# Nanobody design against Nitrospira UPF0235 protein W02_18180

An arginine on a helix near the C-terminus marks one side of this site on W02_18180, a UPF0235 protein from an unclassified Nitrospira. The binder is a nanobody. Every structure and outcome here is a computational prediction, not a measurement.

Target sequence, possibly one domain of the protein: MNHDMIVETEDGAVLRVQVQPRGSRTECVGRQGDALKIRTVSPPVDGMANEELIRFLASALTVPRAAVTIQSGSQSRQKRVKIRGVTAQYIAGRLIPKEREP

Starting nanobody: EVQLVESGGGLVQPGGSLRLSCAASGSISRIISMAWYRQAPGKGRELVAGISDDGKTHYADSVKGRFTISRDNAKNTLYLQMNSLRPEDTAVYYCAFTIVEPGTGSIVLYWGQGTLVTVSS

A model of the two together, with the target as the first chain:
């Protein structure tokens, strides 16, 4: 399975995220373009939305918090998030609607 | 809507034990993961233990060997058995469920309101 929003690495994967702030709850709503759209409650200031995002991903992917780091885009709604110890297929299976291969 | 209710917190002496429960109610479709977090005064909320829908668990290093996460799928209930408690375990404990929302298919993180655990002589 080849996902443009998830790139496998030697020790995990990097996920592209589009953050939608000021939501009523923390949720993954699905793909938007080449990113996974994640709604946060926190405003898009520095550490608040980033910590919320990290907690969400760690919980949904069932990995330790230390395994989830924001690789780029800390001050941006568009972020690249590194998740150690998982495959791209694992991330896709838990966070993205299943797609059939052609 | 999903509601999570924690119970089982309280005051306990060092070396003691407590068992926390978290019951989920509401329109529960598919729970993909469950976890316990804790927050001590003046600190951030940290993951204590998690369990995935396939039964795999993980623990913070600080609680390994002392805490056991478990679940009862028939009751949508999460448990945390806490043994050999230490003063540094004092915190408000929160359960968190990651659930596929019925209707929309969104993956939503729900939190309980917390239960206080105090470990003190």
């Amino acid at each position: 399975m080849n996902h443009d929003m998830i790139v496998e690495t030697e020790d995990g994967a990097v996920l592209r995220v589009q953050v939608q702030p000021r939501g009523s709850r923390t949720e993954c709503v699905g793909r938007q373009g080449d990113a996974l759209k994640i709604r946060t409650v926190s405003p898009p200031v520095d550490g608040m939305a980033n910590e919320e995002l990290i907690r969400f991903l760690a919980s949904a992917l069932t990995v330790p918090r230390a395994a989830v780091t924001i690789q780029s885009g800390s001050q941006s709604r568009q972020k690249r998030v590194k998740i150690r110890g998982v495959t791209a297929q694992y991330i896709a299976g838990r966070l993205i609607p299943k797609e059939r291969e052609p | 809507e999903v509601q999570l209710v924690e119970s089982g917190g309280g005051l306990v002496q060092p070396g003691g034990s407590l068992r926390l429960s978290c019951a989920a109610s509401g329109s529960i479709s598919r729970i993909i993961s469950m976890a316990w977090y804790r927050q001590a005064p003046g600190k951030g909320r940290e993951l204590v233990a998690g369990i995935s829908d396939d039964g795999k668990t993980h623990y913070a290093d600080s609680v390994k060997g002392r805490f056991t996460i478990s679940r009862d799928n028939a009751k949508n209930t999460l448990y945390l058995q806490m043994n050999s408690l230490r003063p540094e375990d004092t915190a408000v404990y929160y359960c968190a469920f990651t659930i596929v929302e019925p209707g929309t298919g969104s993956i939503v993180l729900y939190w309980g309101q917390g239960t206080l655990v105090t470990v003190s002589s």

Numbering is sequential along each chain, with no antibody scheme applied. At the start, the binder's CDR1 and CDR2 meet that arginine, R94, and target residues S59 to P64, while CDR3 pairs backbone to backbone with target T26 and C28. Each step makes substitutions in the incumbent, the best binder so far, and is compared with it.

## Step 1: I51N+D53V+I107L

Binder I51 grazes target T62, and D53, also in CDR2, forms a salt bridge with target R94. In CDR3, I107 hydrogen-bonds to the target's C28 backbone and rests on F56 and L95. The variant probably binds less strongly, according to the prediction, and is dropped.

V53 has no stable partner. L107 keeps the backbone bond and target F56 but trades L95 for R100. Binder S52 and G105 gain hydrogen bonds, while I32 loses its bond to target R94. The missing salt bridge is a plausible cost, though it is not tested alone.

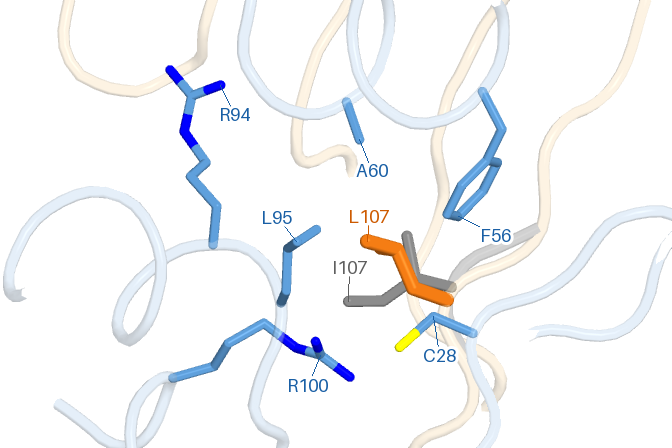
I107L near target C28, F56, L95 and R100, with the old side chain gray, the new one orange and target residues blue. The close-ups each come from a single predicted structure, whose polar contacts are dashed; some don't hold up in repeat predictions, and the text doesn't count them.

## Step 2: I32S

Binder I32, in CDR1, hydrogen-bonds to target R94 through its backbone. The read on I32S is a large loss in predicted affinity, so the incumbent stays.

The variant has no reliable docked position. Serine offers the same backbone, which suggests that the hydrophobic side chain matters, perhaps by supporting the loop.

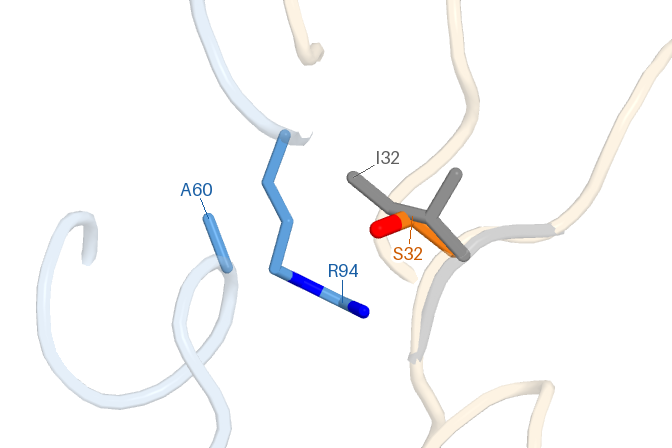
I32S overlaid on the incumbent's pose, near target A60 and R94.

## Step 3: S106A+V108A+L109F

In CDR3, S106 brushes target E27 to V29, and V108 lies against target R25 and E27. Binder L109 pairs with the target's T26 backbone and leans on F56. The change is predicted to hurt binding badly and is discarded.

No dependable complex emerges. Shrinking one side chain while enlarging its neighbour may spoil the fit along the target strand.

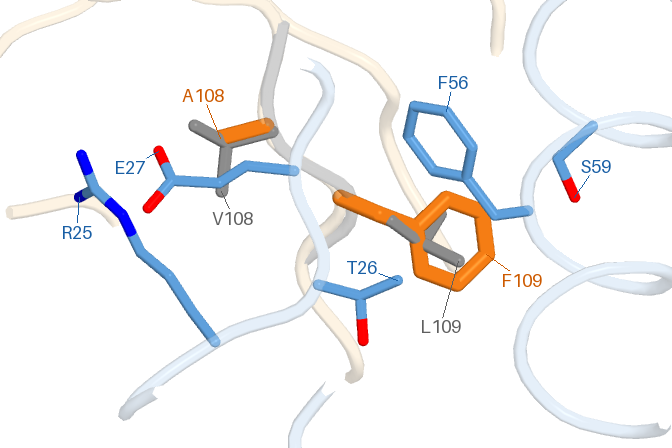
L109F+V108A overlaid on the incumbent's pose, near target R25, T26, E27 and F56.

## Step 4: D53G+I107L+L109G

Binder D53 pairs with target R94, while I107 and L109 both cover target F56. The variant is expected to bind far less strongly, and the incumbent stands.

Its placement is uncertain. The glycines remove a charge and a packing side chain and add flexibility, any of which could be responsible.

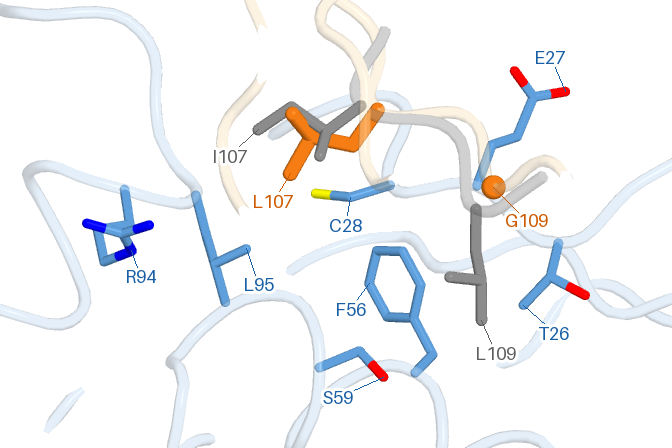
I107L+L109G overlaid on the incumbent's pose, near target T26, C28, F56 and L95.

## Step 5: D53N+T98S+V108F

Binder D53 bridges to target R94, T98 in CDR3 sits against target A60, and V108 meets target R25 and E27. The prediction here is a steep drop in affinity, and nothing carries forward.

The binder finds no settled orientation. Asparagine lacks aspartate's charge, serine lacks threonine's methyl group, and phenylalanine is much larger than valine. These effects cannot be separated.

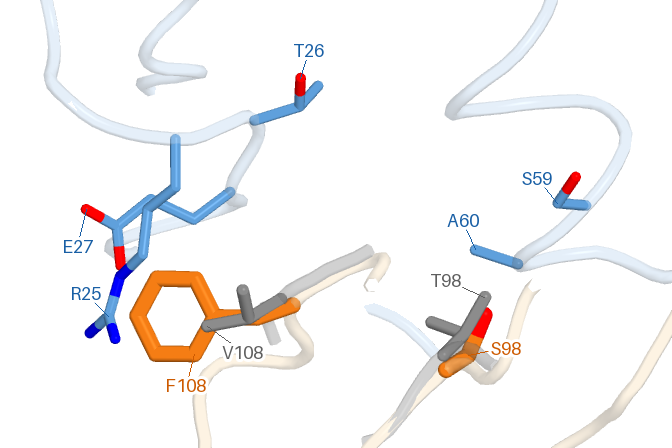
V108F+T98S overlaid on the incumbent's pose, near target R25, E27 and A60.

## Step 6: T98Y+S106K+Y110N

Binder T98 contacts target A60. Binder S106 and Y110 only skim the target, at E27 to V29 and at R25 respectively. The change sharply weakens predicted binding and is set aside.

With no trustworthy pose, the cause is open. Tyrosine may be too large for the space beside the target helix.

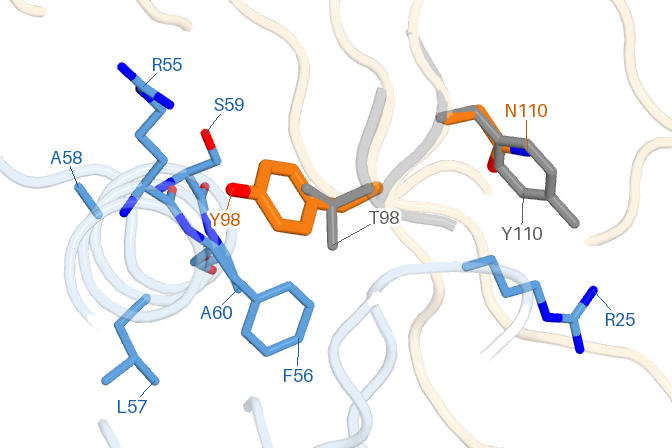
T98Y+Y110N overlaid on the incumbent's pose, near target R25, F56, S59 and A60.

## Step 7: V108H

Binder V108 rests against target R25 and E27, between the two CDR3 residues that pair with the target's backbone. The V108H variant probably binds much less strongly, as modelled, so valine stays.

This substitution alone leaves the docking unresolved. Valine favors an extended backbone, and a larger, polar ring may suit this spot poorly.

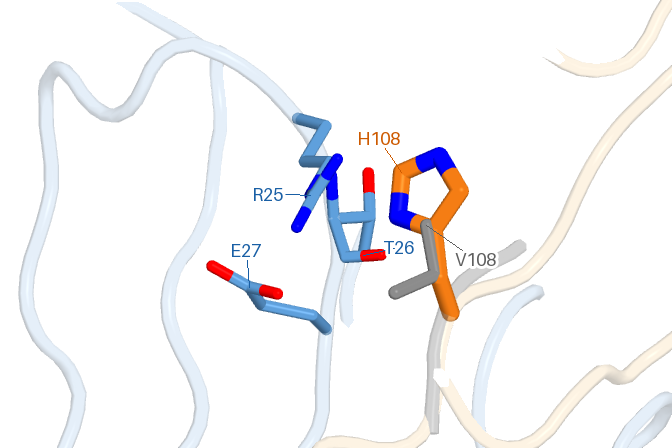
V108H near target R25, T26 and E27.

## Step 8: L109E

Binder L109 makes a backbone hydrogen bond with target T26 and lies on F56. The read on L109E is a gain in predicted affinity, and it becomes the incumbent.

E109 stays against target F56 and forms a salt bridge with R55, though it gives up the T26 bond and approaches the like-charged E52. Binder Y37 gains a hydrogen bond to target R55, and binder R30 gains one to the backbone of target G93. Binder I32 now packs against target R94 in place of its hydrogen bond. Glutamate likely works because its methylene groups can cover the aromatic ring while its charged tip reaches the arginine.

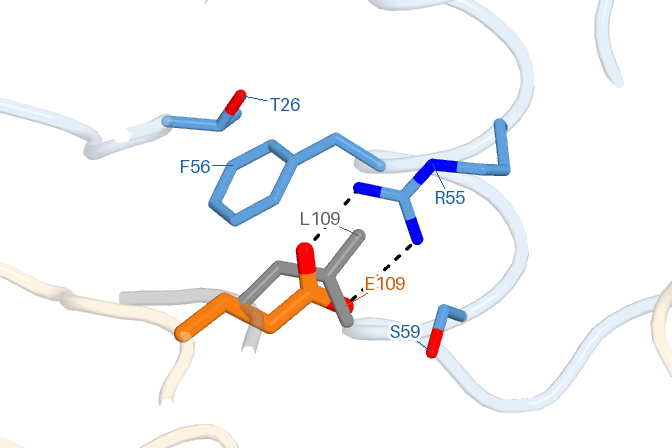
L109E near target T26, R55, F56 and S59.

## Step 9: D53R+G105R+S106R

Binder D53 pairs with target R94. Binder G105 lightly touches target P97 and R100, and S106 skims target E27 to V29. The change is predicted to hurt binding severely, so the L109E design remains.

R53 has no lasting contact, and R105 lies against target E99. R106 bridges to target E27 and meets V29, but sits close to the positive R25 and R39. Binder R30 loses its bond to target G93. Added positive charge probably suits this arginine-rich surface poorly.

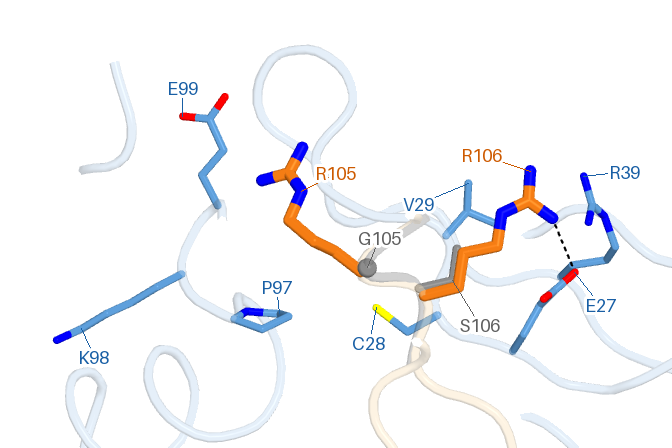
S106R+G105R near target E27, V29, R39 and E99.

## Step 10: S33N+D53T+I107H

Binder S33, in CDR1, hydrogen-bonds to the target's S59 backbone and touches A60. Binder D53 holds target R94, and I107 nestles among target C28, L95 and P97. The variant is expected to bind much more weakly and is not kept.

No convincing complex forms in the model. Histidine may be too polar for that hydrophobic patch, although the lost charge at 53 or extra bulk at 33 could also explain it.

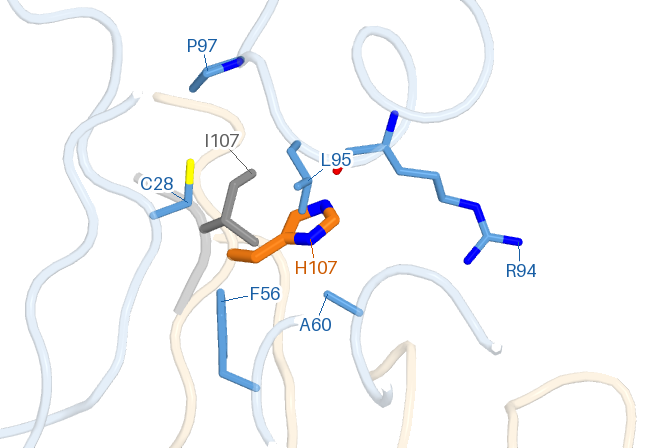
I107H near target C28, F56, L95 and P97.

## Step 11: T104W

Binder T104, in CDR3, hydrogen-bonds through its backbone to target R100. The computed verdict on T104W is a large loss in affinity, and threonine is retained.

W104 only grazes target P97. Binder I32 recovers its backbone bond to target R94, but binder R30, D54 and E101 lose their links to target G93, R94 and R25 respectively. Such scattered losses suggest that the bulky ring shifts the whole binder.

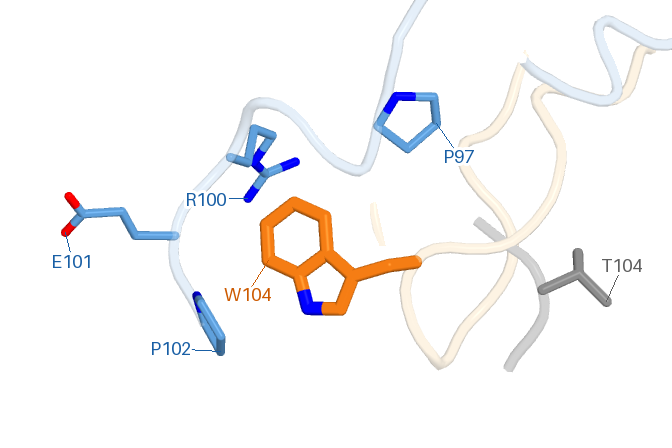
T104W near target P97 and R100, with the incumbent overlaid on the variant's pose.

## Step 12: I51S

Binder I51 has only marginal contact with target T62. The change hurts predicted binding and is dropped.

S51 grazes the same residue, so the contacts do not explain the result. A short polar side chain may give CDR2 less internal support.

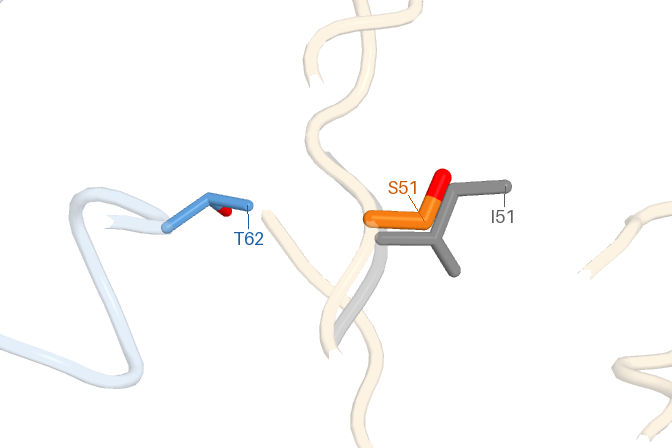
I51S beside target T62.

## Step 13: R30S+D53E+D54P

Binder R30 hydrogen-bonds to the backbone of target G93, while D53 and D54 both form salt bridges with target R94. The variant probably binds far less strongly, by prediction, leaving the incumbent in place.

Its docking is indeterminate. Glutamate preserves the charge at 53 but changes its reach, proline removes a charge and constrains the loop, and serine is much shorter than arginine. Any of these might disrupt this end of the interface.

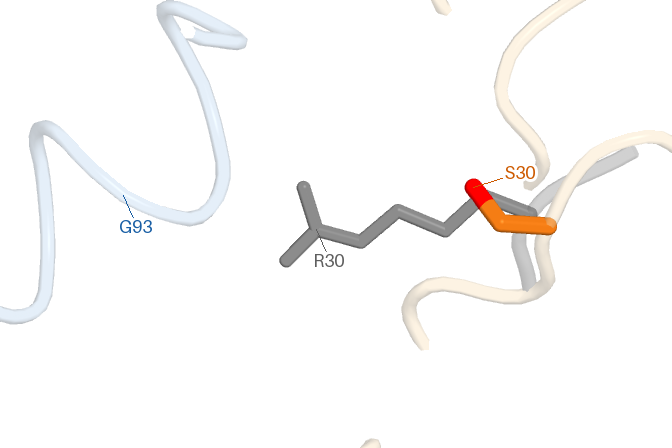
R30S overlaid on the incumbent's pose, near target G93.

## Step 14: I51K+H58N+G105L

Binder I51 grazes target T62, and H58 in CDR2 lies along the target's T62, V63 and P64 loop. Binder G105 brushes target P97 and R100. The read on this set is a gain in predicted affinity, and it joins L109E in the new incumbent.

N58 keeps the loop contacts and adds a hydrogen bond to the backbone of target V63. L105 packs against target P97, while K51 still only grazes T62. Binder E101 loses its salt bridge with target R25. The new hydrogen bond and hydrophobic contact are both plausible contributors, but neither is isolated.

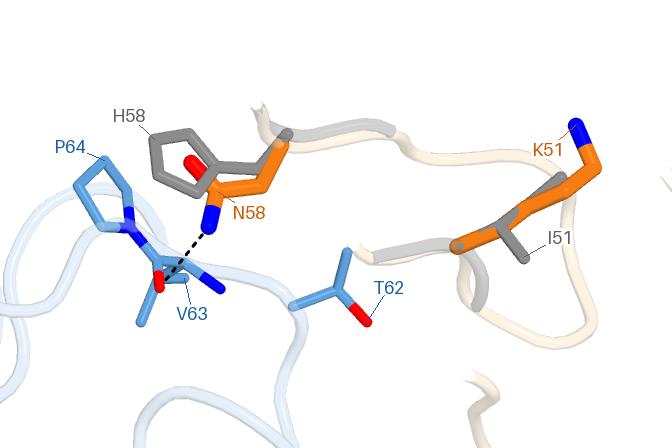
H58N+I51K near target T62, V63 and P64.

## Step 15: N58I+I107L+E109G

Binder N58 bonds to the target's V63 backbone, I107 sits among target C28, L95 and P97, and E109 engages target R55 and F56. The change is predicted to hurt binding greatly and is discarded.

The model cannot place this variant with confidence. Isoleucine cannot make asparagine's side-chain hydrogen bond and glycine cannot form a salt bridge, so separate parts of the interface probably weaken together.

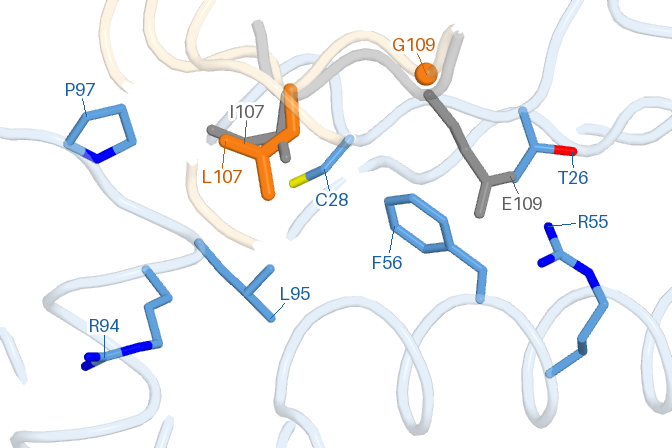
I107L+E109G overlaid on the incumbent's pose, near target C28, R55, F56 and L95.

## Step 16: N58Y+V108I+E109Y

Binder N58 follows the target's T62 to P64 loop, V108 rests on target R25, and E109 bridges to target R55. The variant is expected to bind far less strongly, and the incumbent holds.

Y58 retains only target P64. I108 meets target R25 and E27, and Y109 restores the backbone bond to target T26 and covers F56. Binder T98 and I107 gain packing, but the salt bridge is gone and binder Y37 loses target R55 and S59. The extra packing apparently cannot replace these polar contacts.

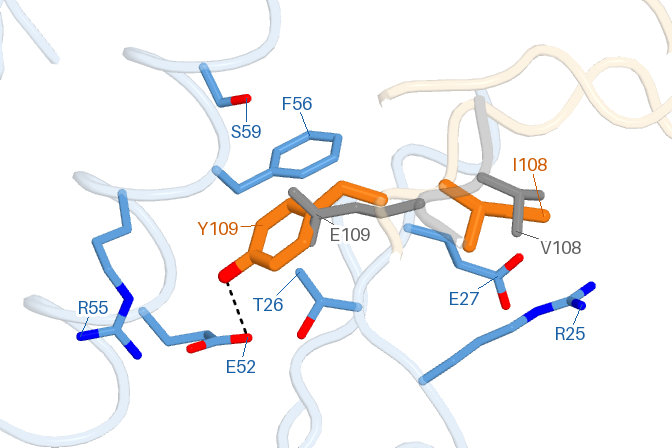
E109Y+V108I near target R25, T26, R55 and F56.

## The resulting design: I51K+H58N+G105L+L109E

The overall best is the step 14 design, with a confidently modelled interface and much stronger predicted binding than the start.

Final nanobody: EVQLVESGGGLVQPGGSLRLSCAASGSISRIISMAWYRQAPGKGRELVAGKSDDGKTNYADSVKGRFTISRDNAKNTLYLQMNSLRPEDTAVYYCAFTIVEPGTLSIVEYWGQGTLVTVSS

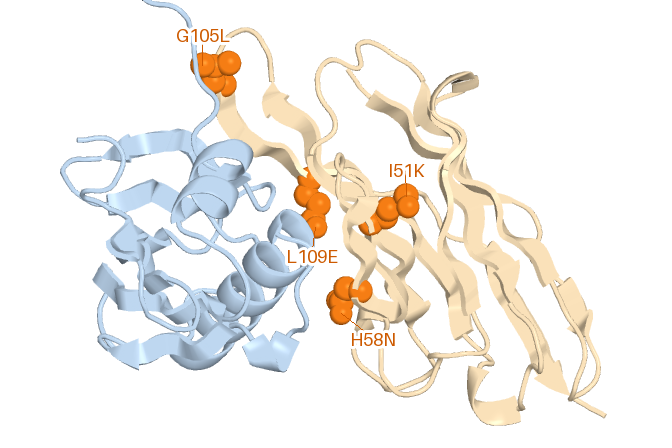
The whole final complex, with the target pale blue, the binder pale orange and side chains that differ from the start as orange spheres.

## What the target wants from a binder

The predictions favor acidic side chains facing the target's helical arginines. Binder E109 pairs with target R55 while covering F56, and framework Y37 hydrogen-bonds to target R55 and S59. Binder D53 and D54 meet target R94, with hydrophobic I32 alongside and R30 reaching the target's G93 backbone. Every variant replacing D53 fares worse, though each carries other substitutions too.

In CDR3, the models favor aliphatic side chains. Binder I107 pairs with the target's C28 backbone and packs against L95 and P97, V108 lies on target R25, and L105 also covers target P97. Small polar residues suit exposed target backbone, with binder S33 at target S59 and binder N58 at target V63. The support for N58 and L105 comes only in combination with K51.

The predictions argue against serine at binder 32 or 51, tryptophan at 104 and histidine at 108, each tested alone. Combined substitutions also caution against clustered arginines near this already positive surface, and against trading the polar contacts at 58 and 109 for aromatic bulk.